# Fitting an antibody Fv to a DUF1905 protein

The target was a DUF1905 domain-containing protein from Saccharomonospora, possibly a single domain of it. Its binding site combined a glycine-rich loop with neighboring strands and loops bearing aromatic and charged residues.

Target sequence: MITEFDARLWVWDPERRDSWMFATLPEDLAEDIRALAGPRRGFGSSRVRVGIGATRWSTSVFPDRTRGYLLPVKRAVRRAEGLRPGDVATVSLELLEL

Starting Fv: VH: EVQLQESGAELMKPGASVKISCKATGYISSGSQSEWIKQRPGHSLEWIGEINPNYGTAYYNEKVKGKVTFTADASSNTAYMQLSSLTSEDSAVYYCARVSYGIAYWGQGTTLTVSS VL: DIELTQSPATLSVTPGDSVSLSCRASQSVDFDLHWYQQKSHESPRLLIKYALLRVSGIPSRFSGSGSGTDFTLSINSVETEDFGVYFCQQTYSKSTTFGGGTKLDIK

In silico complex, binder last:
Amino acid sequence: MITEFDARLWVWDPERRDSWMFATLPEDLAEDIRALAGPRRGFGSSRVRVGIGATRWSTSVFPDRTRGYLLPVKRAVRRAEGLRPGDVATVSLELLEL
Amino acid sequence: EVQLQESGAELMKPGASVKISCKATGYISSGSQSEWIKQRPGHSLEWIGEINPNYGTAYYNEKVKGKVTFTADASSNTAYMQLSSLTSEDSAVYYCARVSYGIAYWGQGTTLTVSS
Amino acid sequence: DIELTQSPATLSVTPGDSVSLSCRASQSVDFDLHWYQQKSHESPRLLIKYALLRVSGIPSRFSGSGSGTDFTLSINSVETEDFGVYFCQQTYSKSTTFGGGTKLDIK
Repeated sequence: MITEFDARLWVWDPERRDSWMFATLPEDLAEDIRALAGPRRGFGSSRVRVGIGATRWSTSVFPDRTRGYLLPVKRAVRRAEGLRPGDVATVSLELLEL
Repeated sequence: EVQLQESGAELMKPGASVKISCKATGYISSGSQSEWIKQRPGHSLEWIGEINPNYGTAYYNEKVKGKVTFTADASSNTAYMQLSSLTSEDSAVYYCARVSYGIAYWGQGTTLTVSS
Repeated sequence: DIELTQSPATLSVTPGDSVSLSCRASQSVDFDLHWYQQKSHESPRLLIKYALLRVSGIPSRFSGSGSGTDFTLSINSVETEDFGVYFCQQTYSKSTTFGGGTKLDIK
């Protein structure tokens, strides 16, 4: 499954300069991932190939009861694409394991 | 609120079998696994394996081959772990746990004592 | 199996001290590493999930960092209720494993 969506970027703890940046997946994509995952290990994470701008990488998306489905954005990607908290980014996402 | 209730403490003789239950109440996703973890006194946590109570699919730690059997009753949302041919090495606290939407829920633990 | 090595095995501190607990994986586990606290005679309590994410209701003095193979749980200004054993767990592989634990004792 490959999809593209816009997501607002946010930081886990805005008072810490080393805090991680995340994108929250749209609810309909989160439901699709849950339906496709089947029996899962651990905390329900799914492996994905991600693209923002010119940058591509692999990571996991993971569910959180309060915050929804989360995509971590590595510091290197943040710097390479000039991303700031509050920005809206176009994200391409491919599930790597079904 | 999700809660996991395990069956009570067991005192068993070597060679016997025991069946420990774990009943879940509250909303849990259908993809959630019932995890089983062993902890001997003064030792770390050891993963035994898991079963999906809705699908019946079980996975076992290779180290417990032939010792442990998982079953489940989807209608009562209850998972079971049977330990066979008990020895003193099986004396431990046994936890069930489930993860649903990124939150971990643990049972209270079942203390198993195997003594002659 | 992915082996998790925790250090130190025991750490003796006075309330108010700040500490760092280490967990090292034998191979990369990405962010699929979680931290638990276990007090005497209690079930484990999840503190940090996915290396970084503090669970709701966990005090802000707890924080997690790292990815891949090297992970740290930090406790700023230890309080008396923080004494106990801390475990890391990886869920990257189907066969999940736990570290050997770090015991946090009062000095």

All structures and binding effects here were computed, not measured, and may be mistaken. Numbering is sequential along each chain. Antibody residues carry VH or VL, and unlabeled residues belong to the target.

## CDR-L3, CDR-H3 and their neighbors

Round 1 tried VL S95L, at a serine that grazed R41. With leucine introduced, the predicted verdict was improvement, and this became the working design. The leucine had no steady target partner and some contacts elsewhere disappeared, so the contacts did not explain the gain.

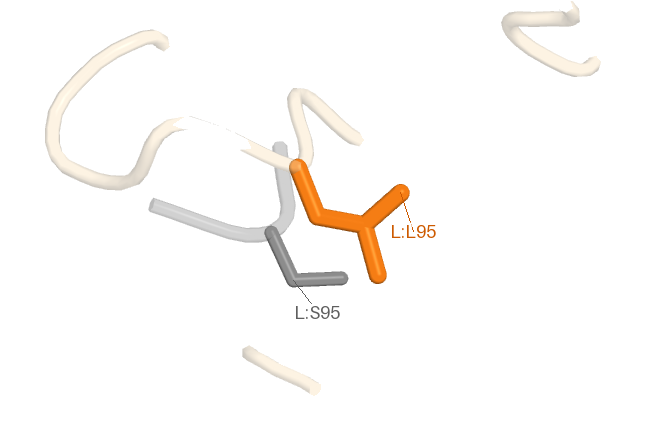
VL S95L, with the old side chain gray and the new one orange; target residues, blue in close-ups, were too distant to draw. Each close-up shows one of several predicted models, with close polar atoms joined by dashes; the text follows the consensus of the predictions, so the two can differ.

Round 2 combined VH Y101Q, VH G102V and VL Y92T. The original residues leaned on R65, brushed F43 and lay against R47, respectively. The variant showed reduced predicted binding. It could not be placed reliably, though losing the tyrosines' broad surfaces may have contributed.

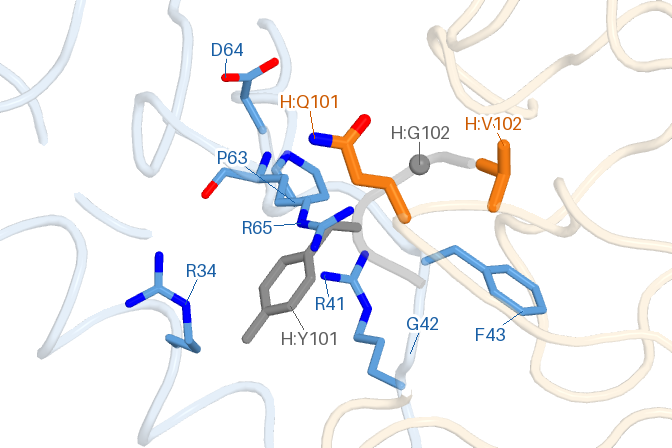
VH Y101Q and VH G102V near R34, F43 and R65.

Round 3 made VH Y101G, VL F31M and VL D32E. The tyrosine touched R65, the phenylalanine met W20, F62 and P72, and the aspartate hydrogen-bonded to S45 and paired with R47. Together, the mutations weakened the modelled interaction. Methionine kept its predecessor's partners, but glycine gave up R65, and glutamate held only S45. Its extra length may have spoiled the salt bridge.

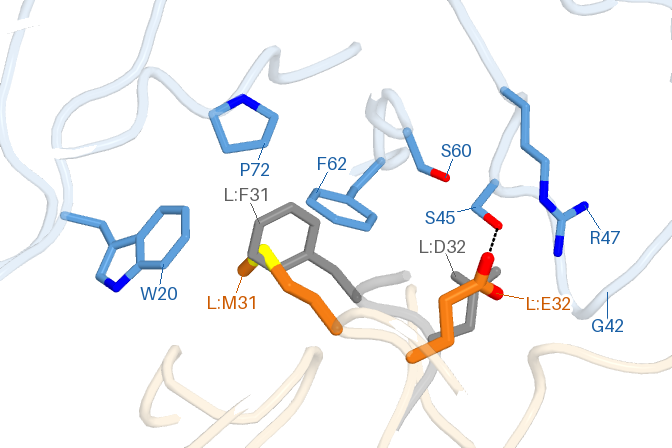
VL F31M and VL D32E among W20, S45, R47, F62 and P72.

Round 4 tested VH I103L, at a residue with no lasting target contact. Predicted binding went down sharply. No trustworthy pose emerged, and an indirect effect on CDR-H3's shape was only a guess.

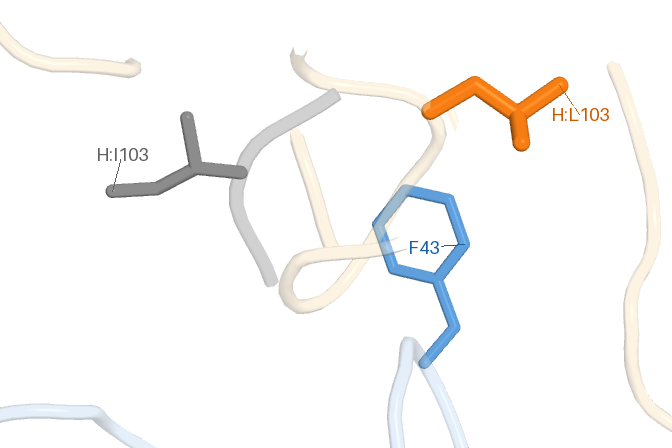
VH I103L beside F43, with the variant laid onto the earlier design's pose.

## CDR-L1, CDR-L2 and the aromatic patch

Round 5 brought VH G31A, VL Y50M and VL L53H. The glycine skimmed P39, and the leucine touched W12 and F22. The tyrosine rested against F43, F62 and P63 and hydrogen-bonded to the F43 backbone. The computed verdict was severe impairment. There was no dependable structure to inspect, but losing the tyrosine's ring and hydroxyl was a plausible cause.

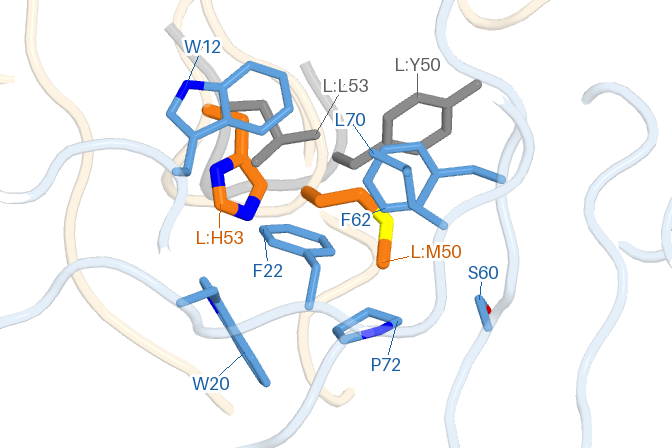
VL Y50M and VL L53H near W12, F22 and F62.

Round 6 tried VH Y101P, VL D30E and VL F31M. The tyrosine met R65, the aspartate bonded to R47 and S60, and the phenylalanine covered W20, F62 and P72. This variant showed greatly reduced predicted binding. Its placement was uncertain, and blame could not be divided among the mutations.

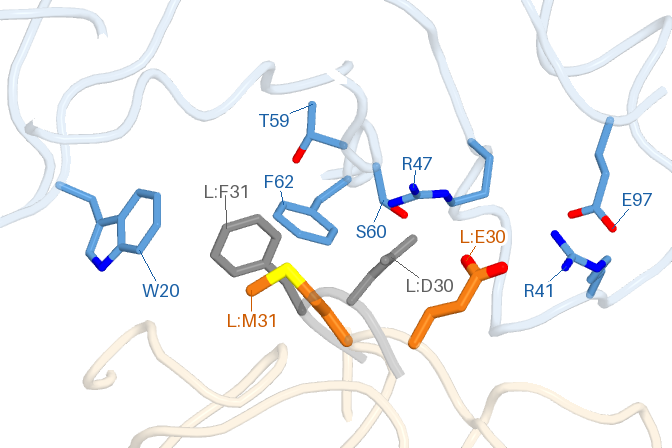
VL D30E and VL F31M near W20, R47, S60 and F62.

Round 7 made VL Y50L alone, replacing the tyrosine that engaged F43, F62 and P63. The mutation weakened the predicted interaction and left the pose unresolved. Like methionine, leucine lacks both a flat ring and a hydroxyl, suggesting that hydrophobicity alone was insufficient here.

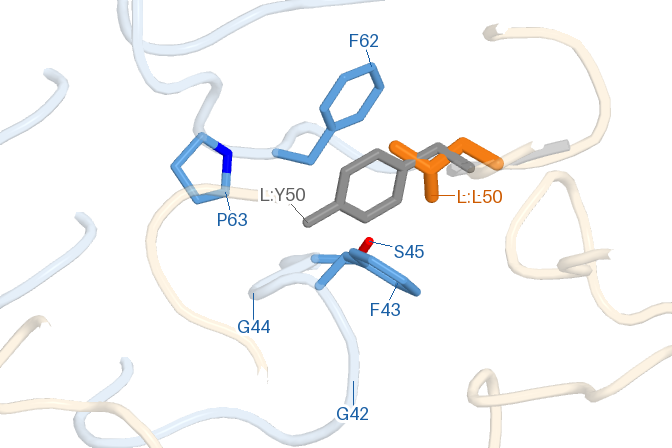
VL Y50L beside F43, S45, F62 and P63.

Round 8 combined VL H34W, VL L53M and VL Q89F. The histidine pressed against F43, the leucine touched W12 and F22, and the glutamine just reached F43. Modelled binding went down. In a shifted pose, tryptophan met F62, methionine added F62, and phenylalanine contacted F43. The extra bulk may have displaced the Fv, since VL D30 lost S60 and VH V99 lost G42.

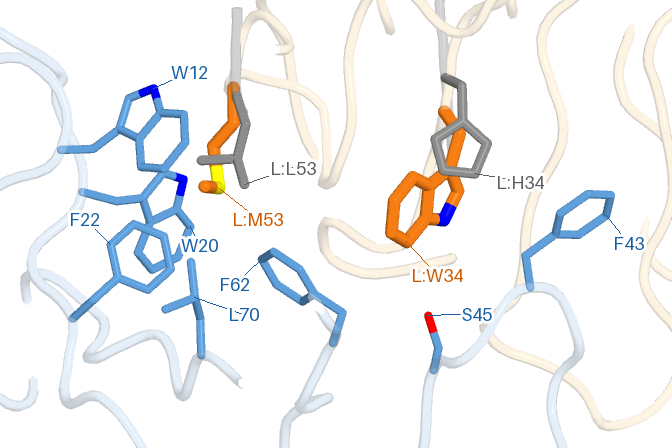
VL L53M and VL H34W with W12, F22, F43 and F62.

Round 9 introduced VL F31L, VL L53F and VL K94R. The phenylalanine lay against W20, F62 and P72, the leucine met W12 and F22, and the lysine had no steady partner. The predicted verdict was improvement, and all three joined the working design. The pose moved: VL L31 released F62, VL F53 picked it up, and VL R94 touched R40 despite their like charges. VH Q33 and VH E35 also gained hydrogen bonds to the target's backbone. A ring may have suited the aromatic patch better at VL 53 than at VL 31, though no mutation was isolated.

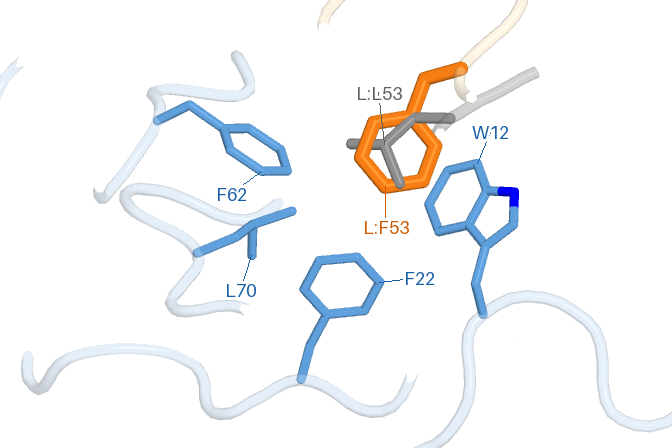
VL L53F among W12, F22, F62 and L70.

## Around target residues F43 and S45

Round 10 made VL D32Q, VL Q89V and VL T91H. The aspartate bonded to S45, S60 and R47. The other two residues touched F43, with the threonine also hydrogen-bonding to S45. The variant showed much poorer predicted binding. As the pose shifted, the new glutamine kept only S45, valine lost contact, and histidine met G42. Dismantling the polar network probably contributed.

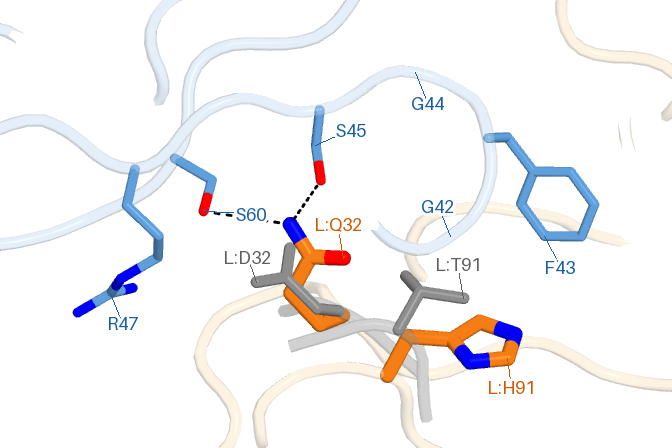
VL T91H and VL D32Q near G42, F43, S45, R47 and S60.

Round 11 tested VH V99W, where valine nestled against G42 and F43. The mutation greatly weakened the computed interaction. No reliable pose was found, perhaps because tryptophan was too large for the space.

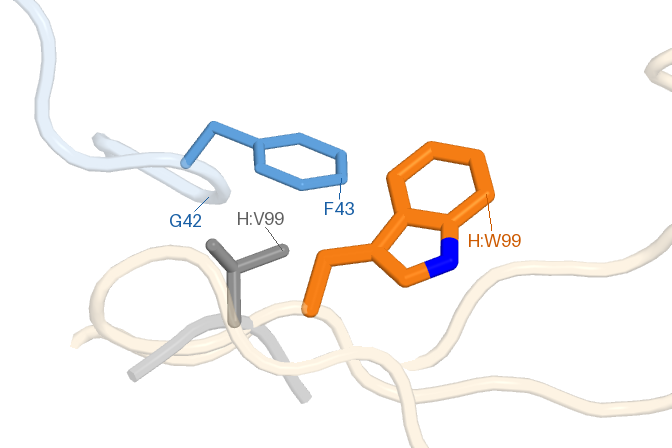
VH V99W beside G42 and F43.

Round 12 combined VH Y55F, VL D32T and VL K49W. The tyrosine grazed P39, the aspartate held S45, S60 and R47, and the framework lysine formed a salt bridge with D64. Predicted binding fell steeply. Phenylalanine had no steady contact, threonine scarcely reached S45 and S60, and tryptophan lay across F62, P63 and D64. The added packing apparently could not replace the lost charge pairs.

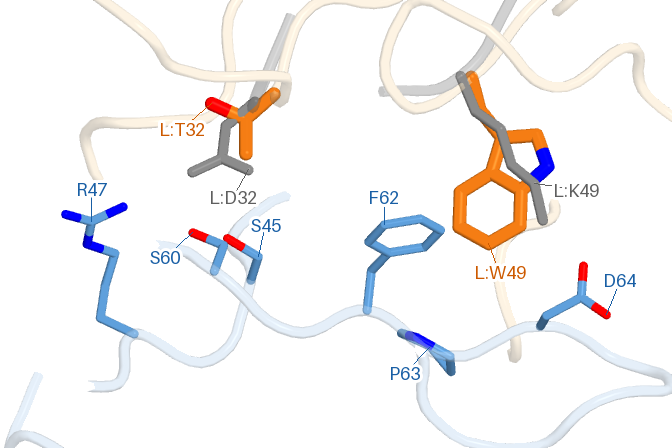
VL K49W and VL D32T with S45, R47, F62 and D64.

## CDR-L3 and the arginine-rich edge

Round 13 tried VH Y101R, VH I103L and VL T96Y. The tyrosine touched R65, the isoleucine had no stable partner, and the threonine met F43. The computed verdict was improvement, and all three were carried forward. In an altered pose, VL Y96 hydrogen-bonded to the G42 backbone, while VL H34, VL L46 and VL K49 gathered around F43. These contacts may have driven the gain, as neither new VH residue held the target. VH I103L, damaging alone in round 4, was tolerated in this setting.

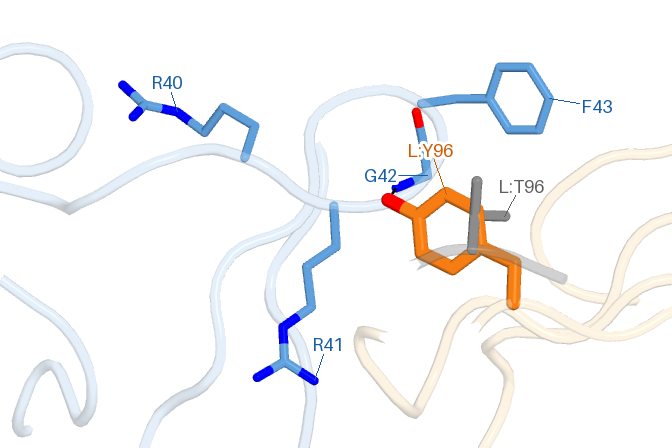
VL T96Y beside R40, R41, G42 and F43.

Round 14 made VH S29P, VH G31D and VL S93D. Neither VH residue had a lasting contact, and the VL serine brushed R41. The variant showed reduced modelled binding. Proline found no partner, and the aspartates only skimmed R34 and R47, respectively. The pose shifted and broke the salt bridges of VL D30 and VL D32, a likely source of the loss.

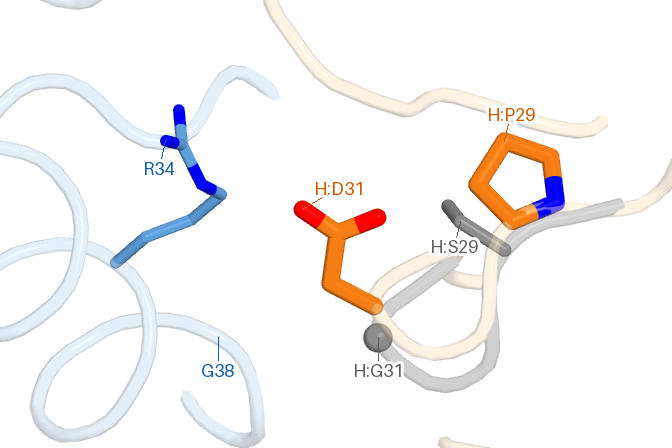
VH G31D and VH S29P near R34 and G38, with the old binder laid onto the new pose.

Round 15 combined VL L31F, VL T91S and VL S93D. The leucine touched W20, F22 and P72, the threonine met G42, and the serine grazed R41. The set strongly weakened the predicted interaction. Without a credible pose, the cause stayed unclear.

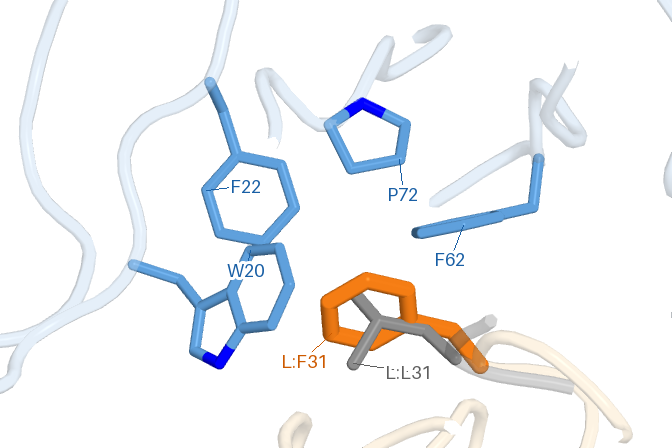
VL L31F with W20, F22, F62 and P72.

Round 16 restored starting residues through VL L31F, VL R94K and VL Y96T. The leucine met W20, F22 and P72, and the tyrosine bonded to G42. The arginine lay along R41, hydrogen-bonded to the P39 backbone and paired with E97. Expected binding dropped sharply. Phenylalanine added F62, but lysine kept only R41, threonine had no steady contact, and VL D30 lost its salt bridges. The polar losses probably outweighed the extra packing.

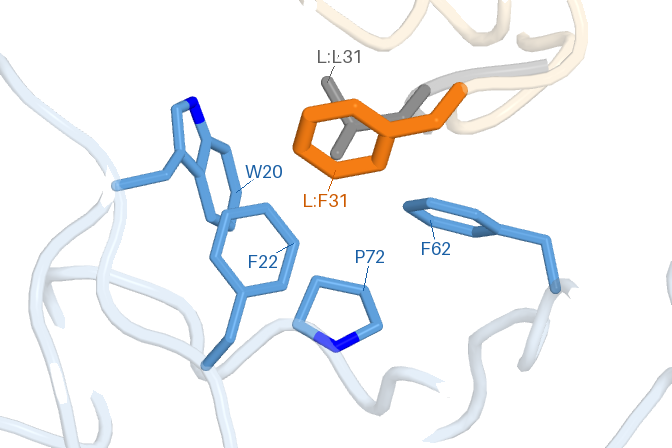
VL L31F against W20, F22, F62 and P72.

Round 17 tested VL Y92D. The tyrosine rested on R47 while its backbone hydrogen-bonded to R41. With aspartate introduced, the predicted verdict was severe impairment. The backbone bond survived, but R47 lost both the ring and its salt bridge with VL D32. The tyrosine may have held that arginine in position, a job a negative charge did not take over.

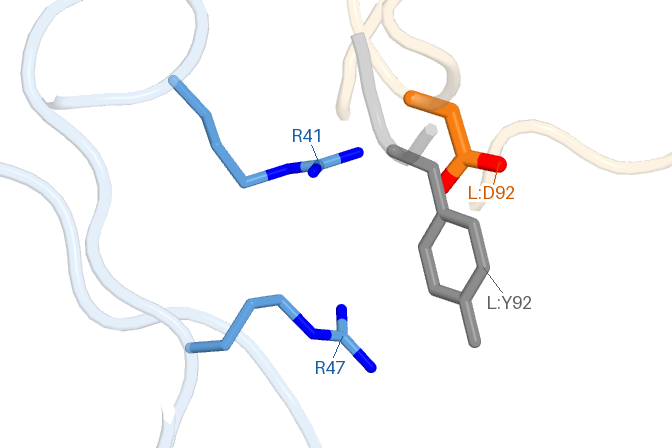
VL Y92D beside R41 and R47.

## The whole interface

The best design came from round 13 and was predicted to bind far better than the start, with moderate confidence in its modelled interface. It carried VH Y101R and VH I103L, plus the VL mutations F31L, L53F, K94R, S95L and T96Y.

Final Fv: VH: EVQLQESGAELMKPGASVKISCKATGYISSGSQSEWIKQRPGHSLEWIGEINPNYGTAYYNEKVKGKVTFTADASSNTAYMQLSSLTSEDSAVYYCARVSRGLAYWGQGTTLTVSS VL: DIELTQSPATLSVTPGDSVSLSCRASQSVDLDLHWYQQKSHESPRLLIKYALFRVSGIPSRFSGSGSGTDFTLSINSVETEDFGVYFCQQTYSRLYTFGGGTKLDIK

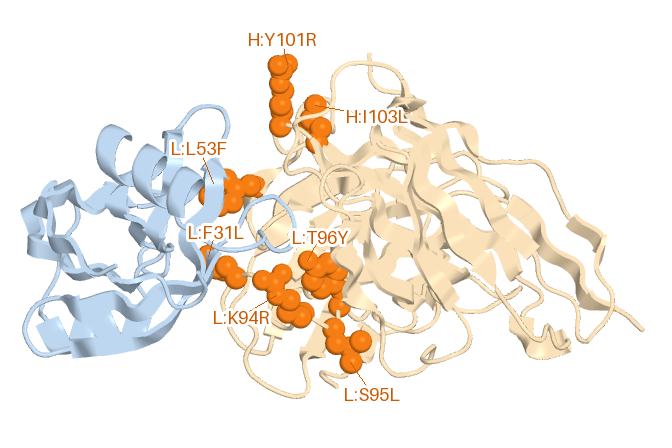
The final complex, with the target pale blue, the binder pale orange, and side chains that differ from the start as orange spheres.

The predictions favored an interface carried mostly by VL. The aromatic patch of W12, W20, F22 and F62 suited leucines at VL 31 and VL 52 and phenylalanine at VL 53. F43 was best served by tyrosine at VL 50 and a compact valine at VH 99. R47 suited short aspartates at VL 30 and VL 32, with tyrosine at VL 92 alongside. Arginine at VL 94 and tyrosine at VL 96 reached the backbone of the glycine-rich loop.

Single mutations argued most directly against removing the rings at VL 50 and VL 92 or putting tryptophan at VH 99. Grouped mutations suggested, less firmly, avoiding extra bulk around F43 and any change that pulled the aspartates away from R47.